# A minibinder on a cAMP-binding domain

We start with a 79-residue minibinder that lays its second and fourth helices against a largely helical surface. That surface belongs to a Bacteroidota protein, the cAMP-binding domain of CRP or of a regulatory subunit of cAMP-dependent protein kinases. Every structure here, and every verdict on whether a swap helps, hurts or preserves binding, is computed rather than measured.

The target: MTDASFCEPLLKNLKNIAAIDLESEDIIIARSQEIVIPKGQVILREGTVSRYCYFIVSGKARSYYTDPDKATTTWLFHFNEPFSNAKNLFINDYKSFLTGLPATLTIETLTEVTAIRWSYDNFEYMCKHIPVFEKLMRKLNEAFFIVMYDRISSLLTLSAAERYKKLLLEEPHLINMFSNYYLASYLHVTPQSLSRIKSKCLGRA

The starting design: GRLFRAFLRRYAGLPYWRKLMWLIAFFQQLFDEYVKARRAYEASEEAKNDPEVRAAYEEAKKNFWDVLQEFKEWYDENR

In silico complex, binder last:
């Protein structure tokens, strides 16, 4: 008999969104798998098909694009802390997972990661057999859309210095969680540019 | 625009949450193309000074911004 306690972090998160009966919990547990991933492992490589969606229980990861010169540009950071939201908690290349087309993101662990994962077939099974999944997926997708809209809008309309100030206001926790290299990648600037921006912001205090 | 309306027609029969799921996937695909264009433009000083590379980047940026606004408007009307 599989120990079902591994799903408690996922179920707790979902229950913040909607009530979930015991039959539905049993289906979620049966369709989910616990996995422990070593530090520095690539769990999705650009050009391959995303076979799984993950909920991060512990550790840190990132999803990123690889530039032609082999530098990387971080799309999202993934972690599970009290201040985490859907963009941090759920890990996938959503386009690849849903369509079966090759991923454009690479996903890599930055520490050892414990996660809960499910295949597309198990995802669809849960969608079909768990009535509350319509509400759960609606709320999670709305949360992800708002995050995606805000992040993309910032990249299109704000300067690098403005993006850094926005990060300090809205995501100050990232400063202590990730190195300057990863933060620069997340802000879509070089580490050198971020250093200059940080100096300029401090000098303007 | 034409792409966003065609997308909505293709998925018109789905419940809202499924439409939203597929719109996010479609939008991610368009964003991936914008990111590639931006990276090509920012790859070197030669690229930044190449009028064709600059024009392609600015066109990709404008096209994607327009779709982003259409998606936001749809989301606001349907949520």
């Amino acid at each position: 008999m599989t120990d079902a306690s591994f799903c408690e972090p996922l179920l707790k998160n979902l229950k913040n969104i909607a009530a979930i009966d015991l039959e539905s919990e049993d289906i979620i547990i049966a369709r989910s798998q616990e996995i422990v991933i070593p530090k520095g492992q690539v769990i999705l490589r650009e050009g391959t098909v995303s076979r799984y969606c993950y909920f991060i229980v512990s550790g840190k990861a990132r999803s990123y694009y690889t530039d032609p010169d082999k530098a990387t540009t971080t799309w999202l950071f993934h972690f599970n802390e009290p201040f985490s939201n859907a963009k941090n908690l759920f890990i996938n290349d959503y386009k690849s997972f849903l369509t079966g087309l090759p991923a454009t993101l690479t996903i890599e662990t930055l520490t050892e990661v414990t996660a809960i994962r499910w295949s597309y077939d198990n995802f669809e099974y849960m969608c079909k057999h768990i009535p509350v999944f319509e509400k759960l997926m609606r709320k999670l997708n709305e949360a992800f859309f708002i995050v995606m809209y805000d992040r993309i809008s910032s990249l299109l309309t704000l300067s690098a210095a403005e993006r850094y100030k926005k990060l300090l206001l809205e995501e100050p926790h990232l400063i202590n969680m990730f190195s300057n290299y990863y933060l620069a990648s997340y802000l879509h600037v070089t580490p050198q540019s971020l250093s200059r921006i940080k100096s300029k912001c401090l000098g303007r205090a | 625009g034409r792409l966003f309306r065609a997308f909505l027609r293709r998925y018109a029969g789905l419940p809202y949450w499924r439409k939203l799921m597929w719109l996010i996937a479609f939008f991610q695909q368009l964003f991936d193309e914008y990111v590639k264009a931006r990276r090509a433009y920012e790859a070197s000083e030669e690229a930044k000074n190449d009028p064709e590379v600059r024009a392609a980047y600015e066109e990709a940026k404008k096209n994607f911004w327009d779709v982003l606004q259409e998606f936001k408007e749809w989301y606001d009307e349907n949520r």

Binder helix 2 runs from Trp17, against the target's Met137, to Arg39, beside its Asp67. Helix 4 follows the target helix carrying Phe145, Tyr149, Ile152 and Leu156. All swaps are in the binder, and each candidate is compared with the best so far, our working design.

## 1. Position 27

Should we change phenylalanine 27 to leucine, recognition of the target is predicted to improve. On helix 2, the ring rests against the target's Met148 and Ile152, whereas leucine meets Phe145. The binder's Gln69 also reaches target Tyr149. Perhaps the smaller side chain lets the helices settle more comfortably. We keep it.

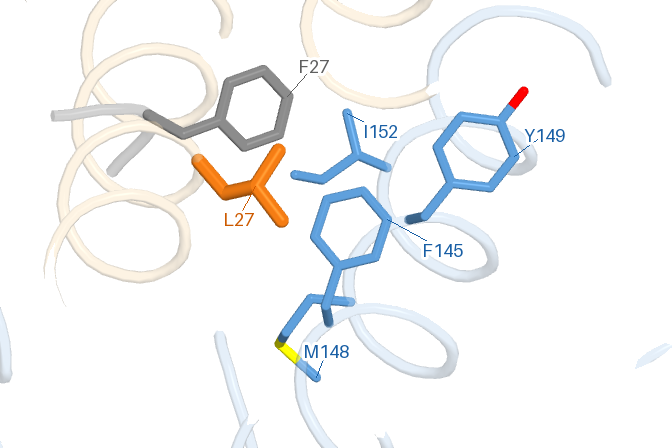
Phenylalanine 27 (old, gray) to leucine (new, orange), with target Phe145, Met148, Tyr149 and Ile152 in blue. These views use one predicted model apiece and draw its polar contacts as dashes; only those that persist from model to model count as bonds in the text.

## 2. Position 76

What aspartate 76 to arginine does, basically, is cut predicted binding sharply. Neither side chain keeps hold of the target from this spot on helix 4. Elsewhere the packing shifts, with binder Leu68 leaving target Ile152, for example, but the contacts don't explain so large a loss. Aspartate stays.

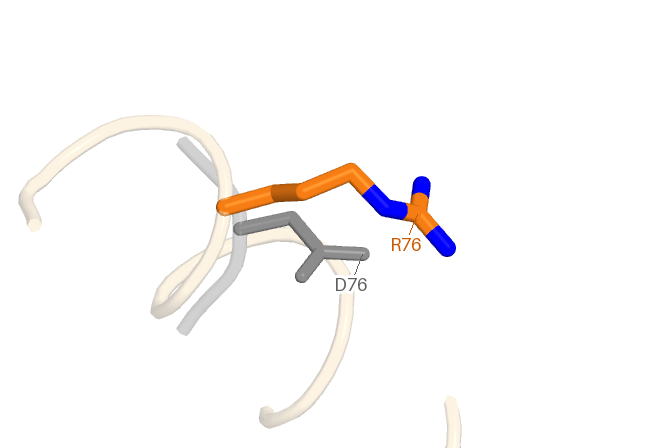
Aspartate 76 to arginine, with no target residue near enough to draw.

## 3. Positions 22 and 69

We label this pair, tryptophan 22 to tyrosine and glutamine 69 to leucine, as lowering predicted affinity. Tyrosine covers the target's Leu98 and Thr99 as tryptophan does, but leucine gives up glutamine's hydrogen bond and packing with target Tyr149. That is a plausible cost, though we can't separate the swaps. We take neither.

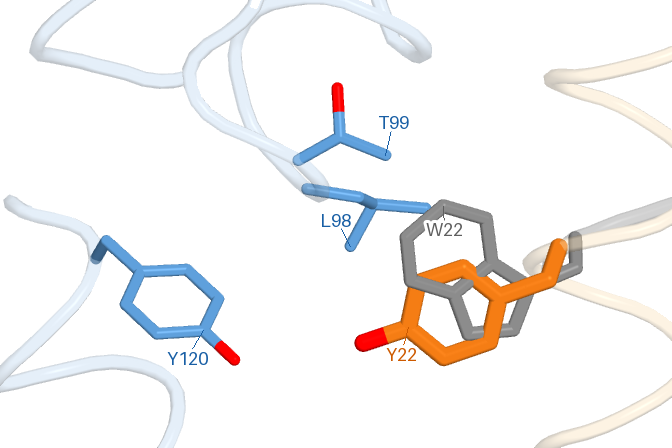
Tryptophan 22 to tyrosine, beside target Leu98, Thr99 and Tyr120.

## 4. Position 75

Change tyrosine 75 to phenylalanine, and we expect better recognition. Both rings lie against the target's Glu142, Phe145 and Ile146, so this helix 4 position loses its hydroxyl and keeps its neighbours. A partly greasy patch may simply prefer the less polar ring. Phenylalanine joins the working design.

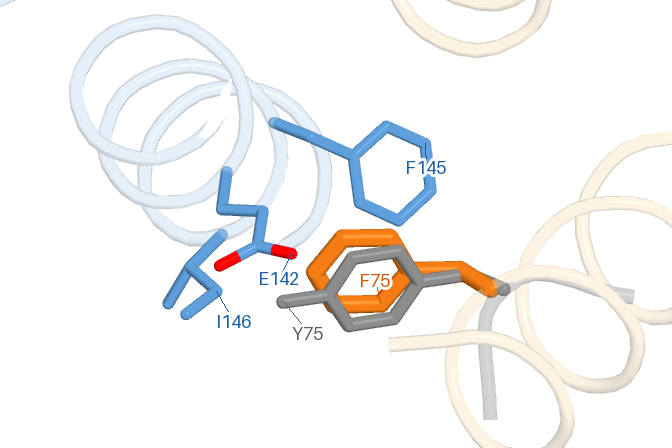
Tyrosine 75 to phenylalanine, with target Glu142, Phe145 and Ile146.

## 5. Positions 39 and 64

What arginine 39 to phenylalanine and phenylalanine 64 to leucine do together is boost modelled binding. Position 39 trades a salt bridge with target Asp67 for broad packing across the target's Tyr65, Thr66, Asp67, Pro68 and Thr73. Binder Leu64 retains the old ring's partners, target Ile152 and Leu156, while binder Gln28 gains hydrogen bonds to the target backbone. Wider coverage may repay the lost charge pair, but either swap could be responsible. Both go forward.

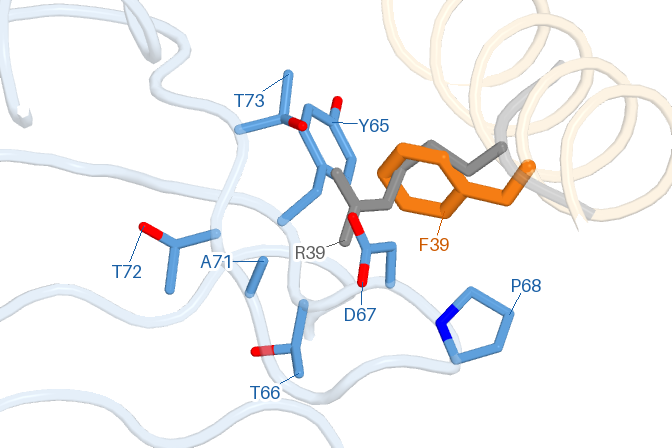
Arginine 39 to phenylalanine, near target Tyr65, Asp67, Pro68 and Thr73.

## 6. Positions 36 and 71

Our note on lysine 36 to phenylalanine with phenylalanine 71 to glycine reads: predicted to enhance affinity. Lysine only grazes the target's Thr104, while the new ring settles on both Thr104 and Tyr65. Glycine nearly abandons target Phe145, but the binder's Leu20 and Leu23 now meet it. So one swap adds packing and the other may make room for neighbours. We keep both, without knowing each one's share.

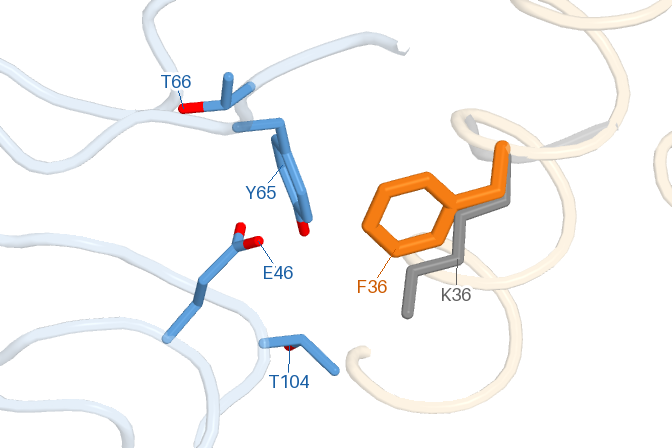
Lysine 36 to phenylalanine, with target Glu46, Tyr65, Thr66 and Thr104.

## 7. Positions 20 and 39

If we take leucine 20 to histidine and phenylalanine 39 to arginine, recognition is expected to deteriorate. Leucine spans the target's Asn141, Glu142 and Phe145; the more polar histidine holds only Asn141. Arginine recovers its salt bridge to target Asp67 and makes hydrogen bonds nearby, but leaves target Pro68. Those polar gains apparently don't cover the lost packing, and we keep the working design.

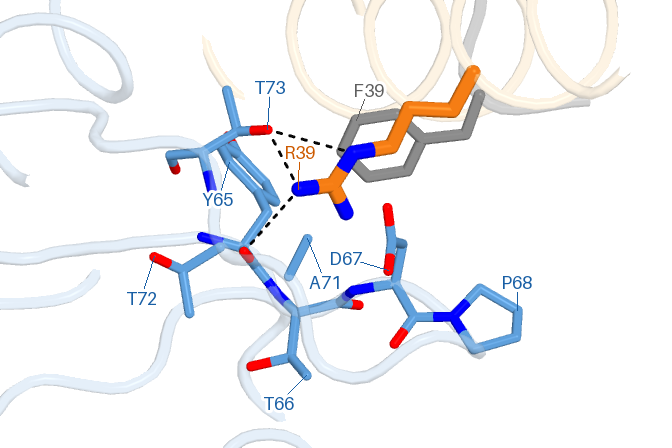
Phenylalanine 39 to arginine, near target Tyr65, Thr66, Asp67, Pro68 and Thr73.

## 8. Positions 29 and 72

Glutamine 29 to glutamate and lysine 72 to phenylalanine basically leave computed binding as it was. Position 29 just brushes target Lys95, with or without the negative charge. At 72, both side chains lean on the target's Phe145 and Tyr149, so lysine's hydrocarbon stem may already do the job. We adopt neither.

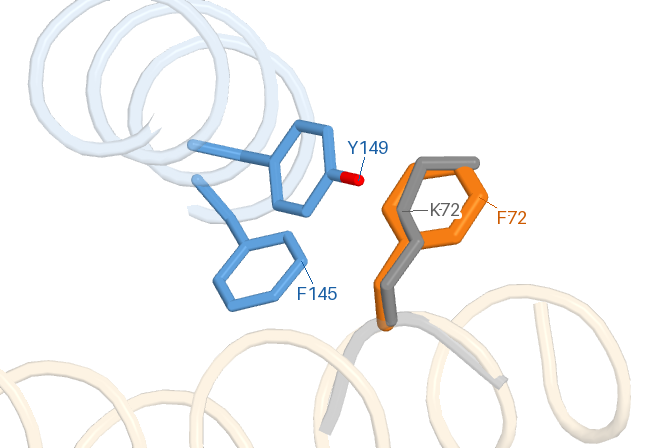
Lysine 72 to phenylalanine, beside target Phe145 and Tyr149.

## 9. Position 24

We mark isoleucine 24 to leucine as roughly neutral for predicted affinity. Leucine keeps the target's Tyr94, Asn141, Phe144 and Phe145 and loses Met148. This largely aromatic pocket seems to accept either branching pattern. Isoleucine remains.

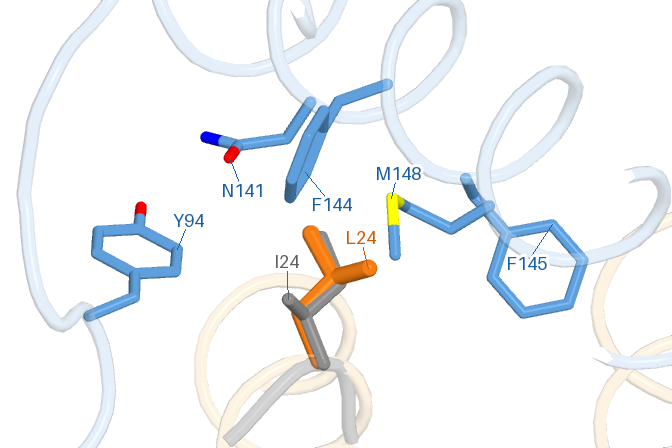
Isoleucine 24 to leucine, among target Tyr94, Asn141, Phe144, Phe145 and Met148.

## 10. Position 25

Should we swap alanine 25 to methionine, modelled recognition continues essentially unaltered. Alanine touches the target's Lys95, and methionine extends to Leu98 and Thr99 as well. Notice that touching more of the target doesn't automatically make a better candidate. We stay with alanine.

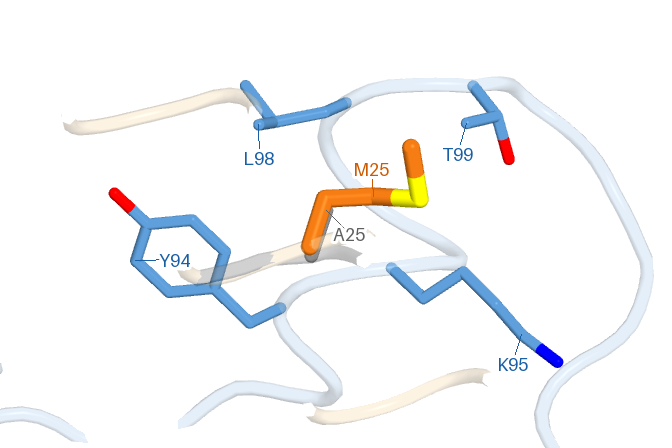
Alanine 25 to methionine, with target Tyr94, Lys95, Leu98 and Thr99.

## 11. Position 39

What phenylalanine 39 to isoleucine does is leave predicted binding about level. The ring covers the target's Tyr65, Asp67, Pro68 and Thr73, while isoleucine reaches only Asp67. The broad footprint therefore looks dispensable, which cautions us against crediting it for candidate 5. The working design keeps phenylalanine.

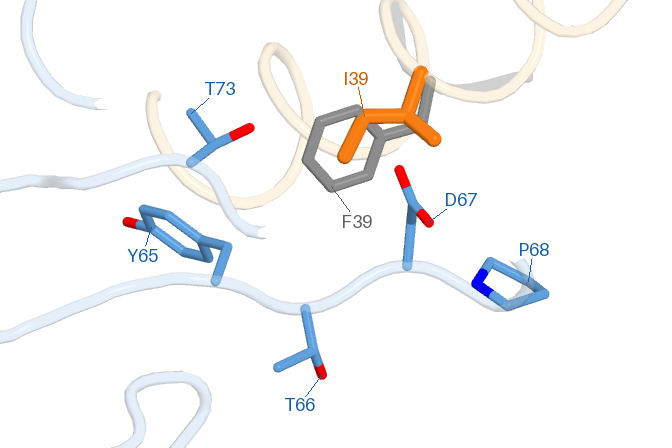
Phenylalanine 39 to isoleucine, near target Tyr65, Asp67, Pro68 and Thr73.

## 12. Positions 28 and 32

The computed verdict on glutamine 28 to glutamate with aspartate 32 to valine: about neutral for affinity. Glutamate preserves the hydrogen bonds to the target backbone at Tyr94 and Lys95, but replaces the bond to Asp93 with a close approach of like charges. It also gains packing on target Tyr94 and Met148. Valine still touches target Tyr65 and Thr104, without aspartate's hydrogen bonds or its salt bridge to Lys95. New packing may offset the polar losses. Neither swap goes forward.

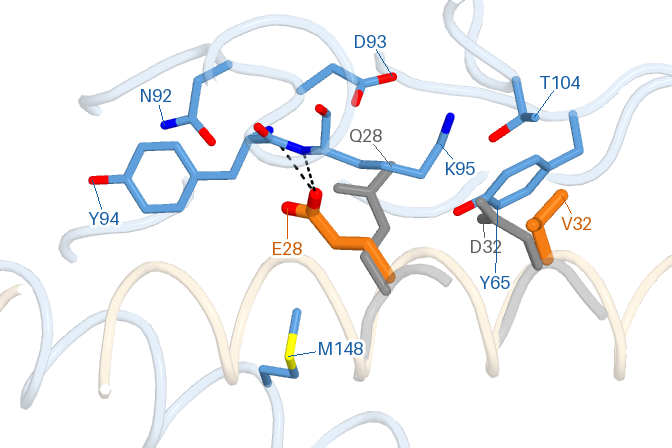
Glutamine 28 to glutamate and aspartate 32 to valine, with target Tyr65, Asp93, Tyr94, Lys95, Thr104 and Met148.

## 13. Positions 16 and 68

Change tyrosine 16 to asparagine and leucine 68 to proline, and predicted recognition weakens. Asparagine loses tyrosine's packing on the target's Arg138 and Glu142, along with the hydrogen bond to Glu142. Proline holds target Tyr149 but lets go of Ile152 and Ser153, and, lacking a backbone amide hydrogen, may disturb helix 4. Either swap could hurt, and we drop both.

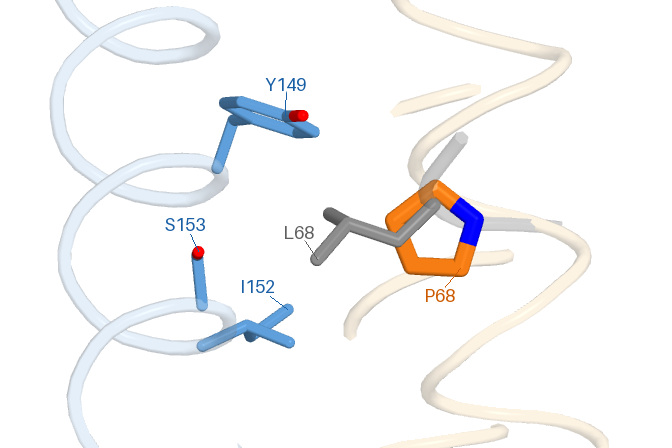
Leucine 68 to proline, beside target Tyr149, Ile152 and Ser153.

## 14. Position 31

Phenylalanine 31 to methionine basically leaves modelled binding where it is. Methionine retains the target's Trp75 and Ile152 but misses Tyr65 and Leu155, which the ring also touches. A flexible hydrophobic chain seems to fill enough of this space. Phenylalanine stays.

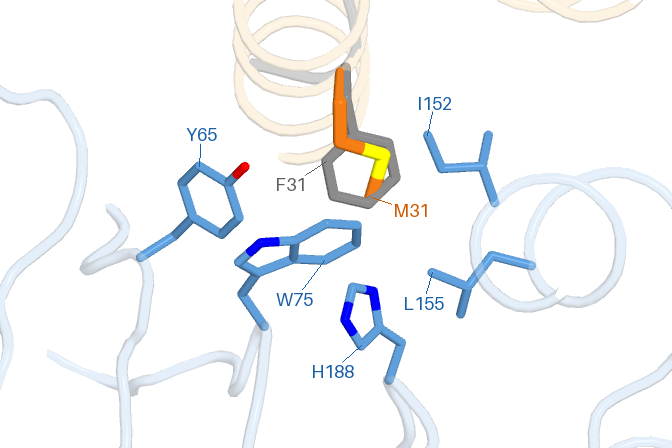
Phenylalanine 31 to methionine, among target Tyr65, Trp75, Ile152 and Leu155.

## 15. Position 32

We file aspartate 32 to arginine under little change in predicted affinity. Both side chains rest on the target's Tyr65 and Thr104. Where aspartate pairs with target Lys95, arginine finds target Glu46 and bonds to the backbone of Thr104. With valine also tolerated in candidate 12, this site appears to demand no particular charge. We retain aspartate.

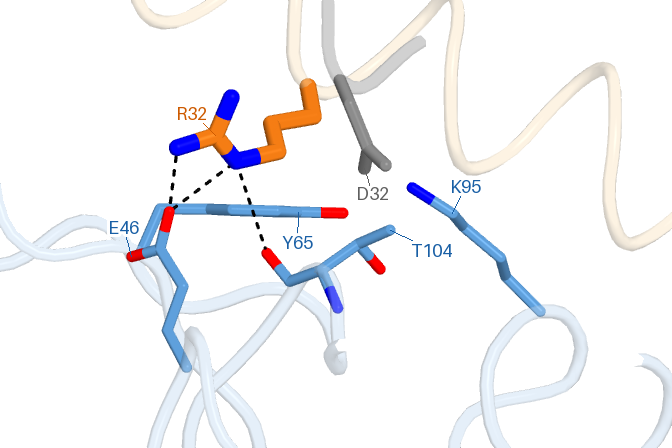
Aspartate 32 to arginine, with target Glu46, Tyr65, Lys95 and Thr104.

## 16. Positions 22 and 75

Should we change tryptophan 22 to tyrosine and phenylalanine 75 to leucine, recognition is expected to stay much the same. Tyrosine only skims the target's Leu98 and Thr99, where tryptophan sits closely, and leucine keeps the ring's partners, target Glu142, Phe145 and Ile146. This hints that the swap at 69 is the trouble in candidate 3, though the backgrounds differ. We take neither.

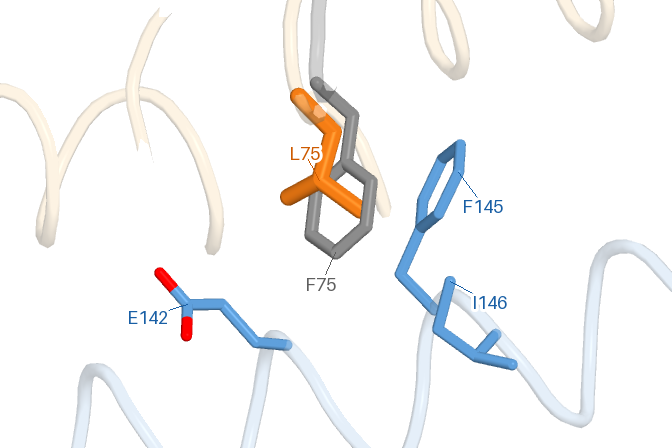
Phenylalanine 75 to leucine, beside target Glu142, Phe145 and Ile146.

## What this target wants

Our best design overall is candidate 6. It carries Leu27, Phe36, Phe39, Leu64, Gly71 and Phe75, and is predicted to bind far better than the start, with a confidently modelled interface.

Its sequence: GRLFRAFLRRYAGLPYWRKLMWLIAFLQQLFDEYVFARFAYEASEEAKNDPEVRAAYEEAKKNLWDVLQEGKEWFDENR

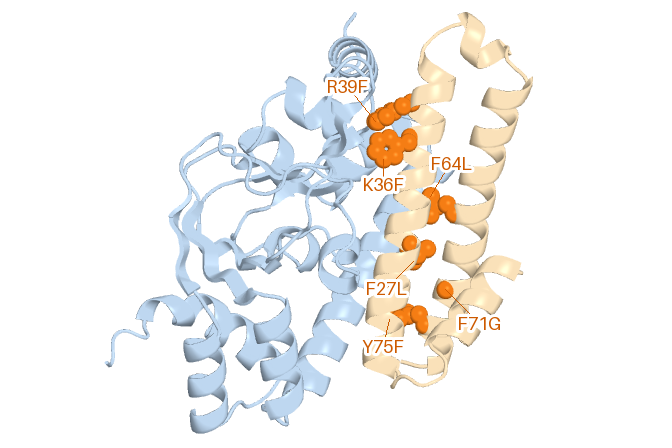
The whole final complex, with the target pale blue, the binder pale orange and side chains that differ from the start as orange spheres.

The predictions favor a hydrophobic face along the target's stretch from Phe145 to Leu156, supplied by binder positions 20, 23, 24, 27 and 31 on helix 2, and 64, 68 and 75 on helix 4. The clearest preferences are leucine over phenylalanine at 27 and phenylalanine over tyrosine at 75. Leucine also serves at 24, and methionine at 31.

Near the target's Tyr65 and Asp67, they favor designs with hydrophobic side chains at binder positions 36 and 39, although those gains come paired with smaller residues at 71 and 64. The favored design also keeps hydrogen bonds from binder Tyr16, Gln28 and Gln69 to target Glu142, Asp93 and Tyr149, respectively, though 28 tolerates change alongside the permissive position 32.

Above all, the predictions argue against arginine at binder position 76, even though it has no lasting contact with the target. More tentatively, since these swaps come in pairs, they discourage asparagine at 16, histidine at 20, arginine at 39, proline at 68 and leucine at 69.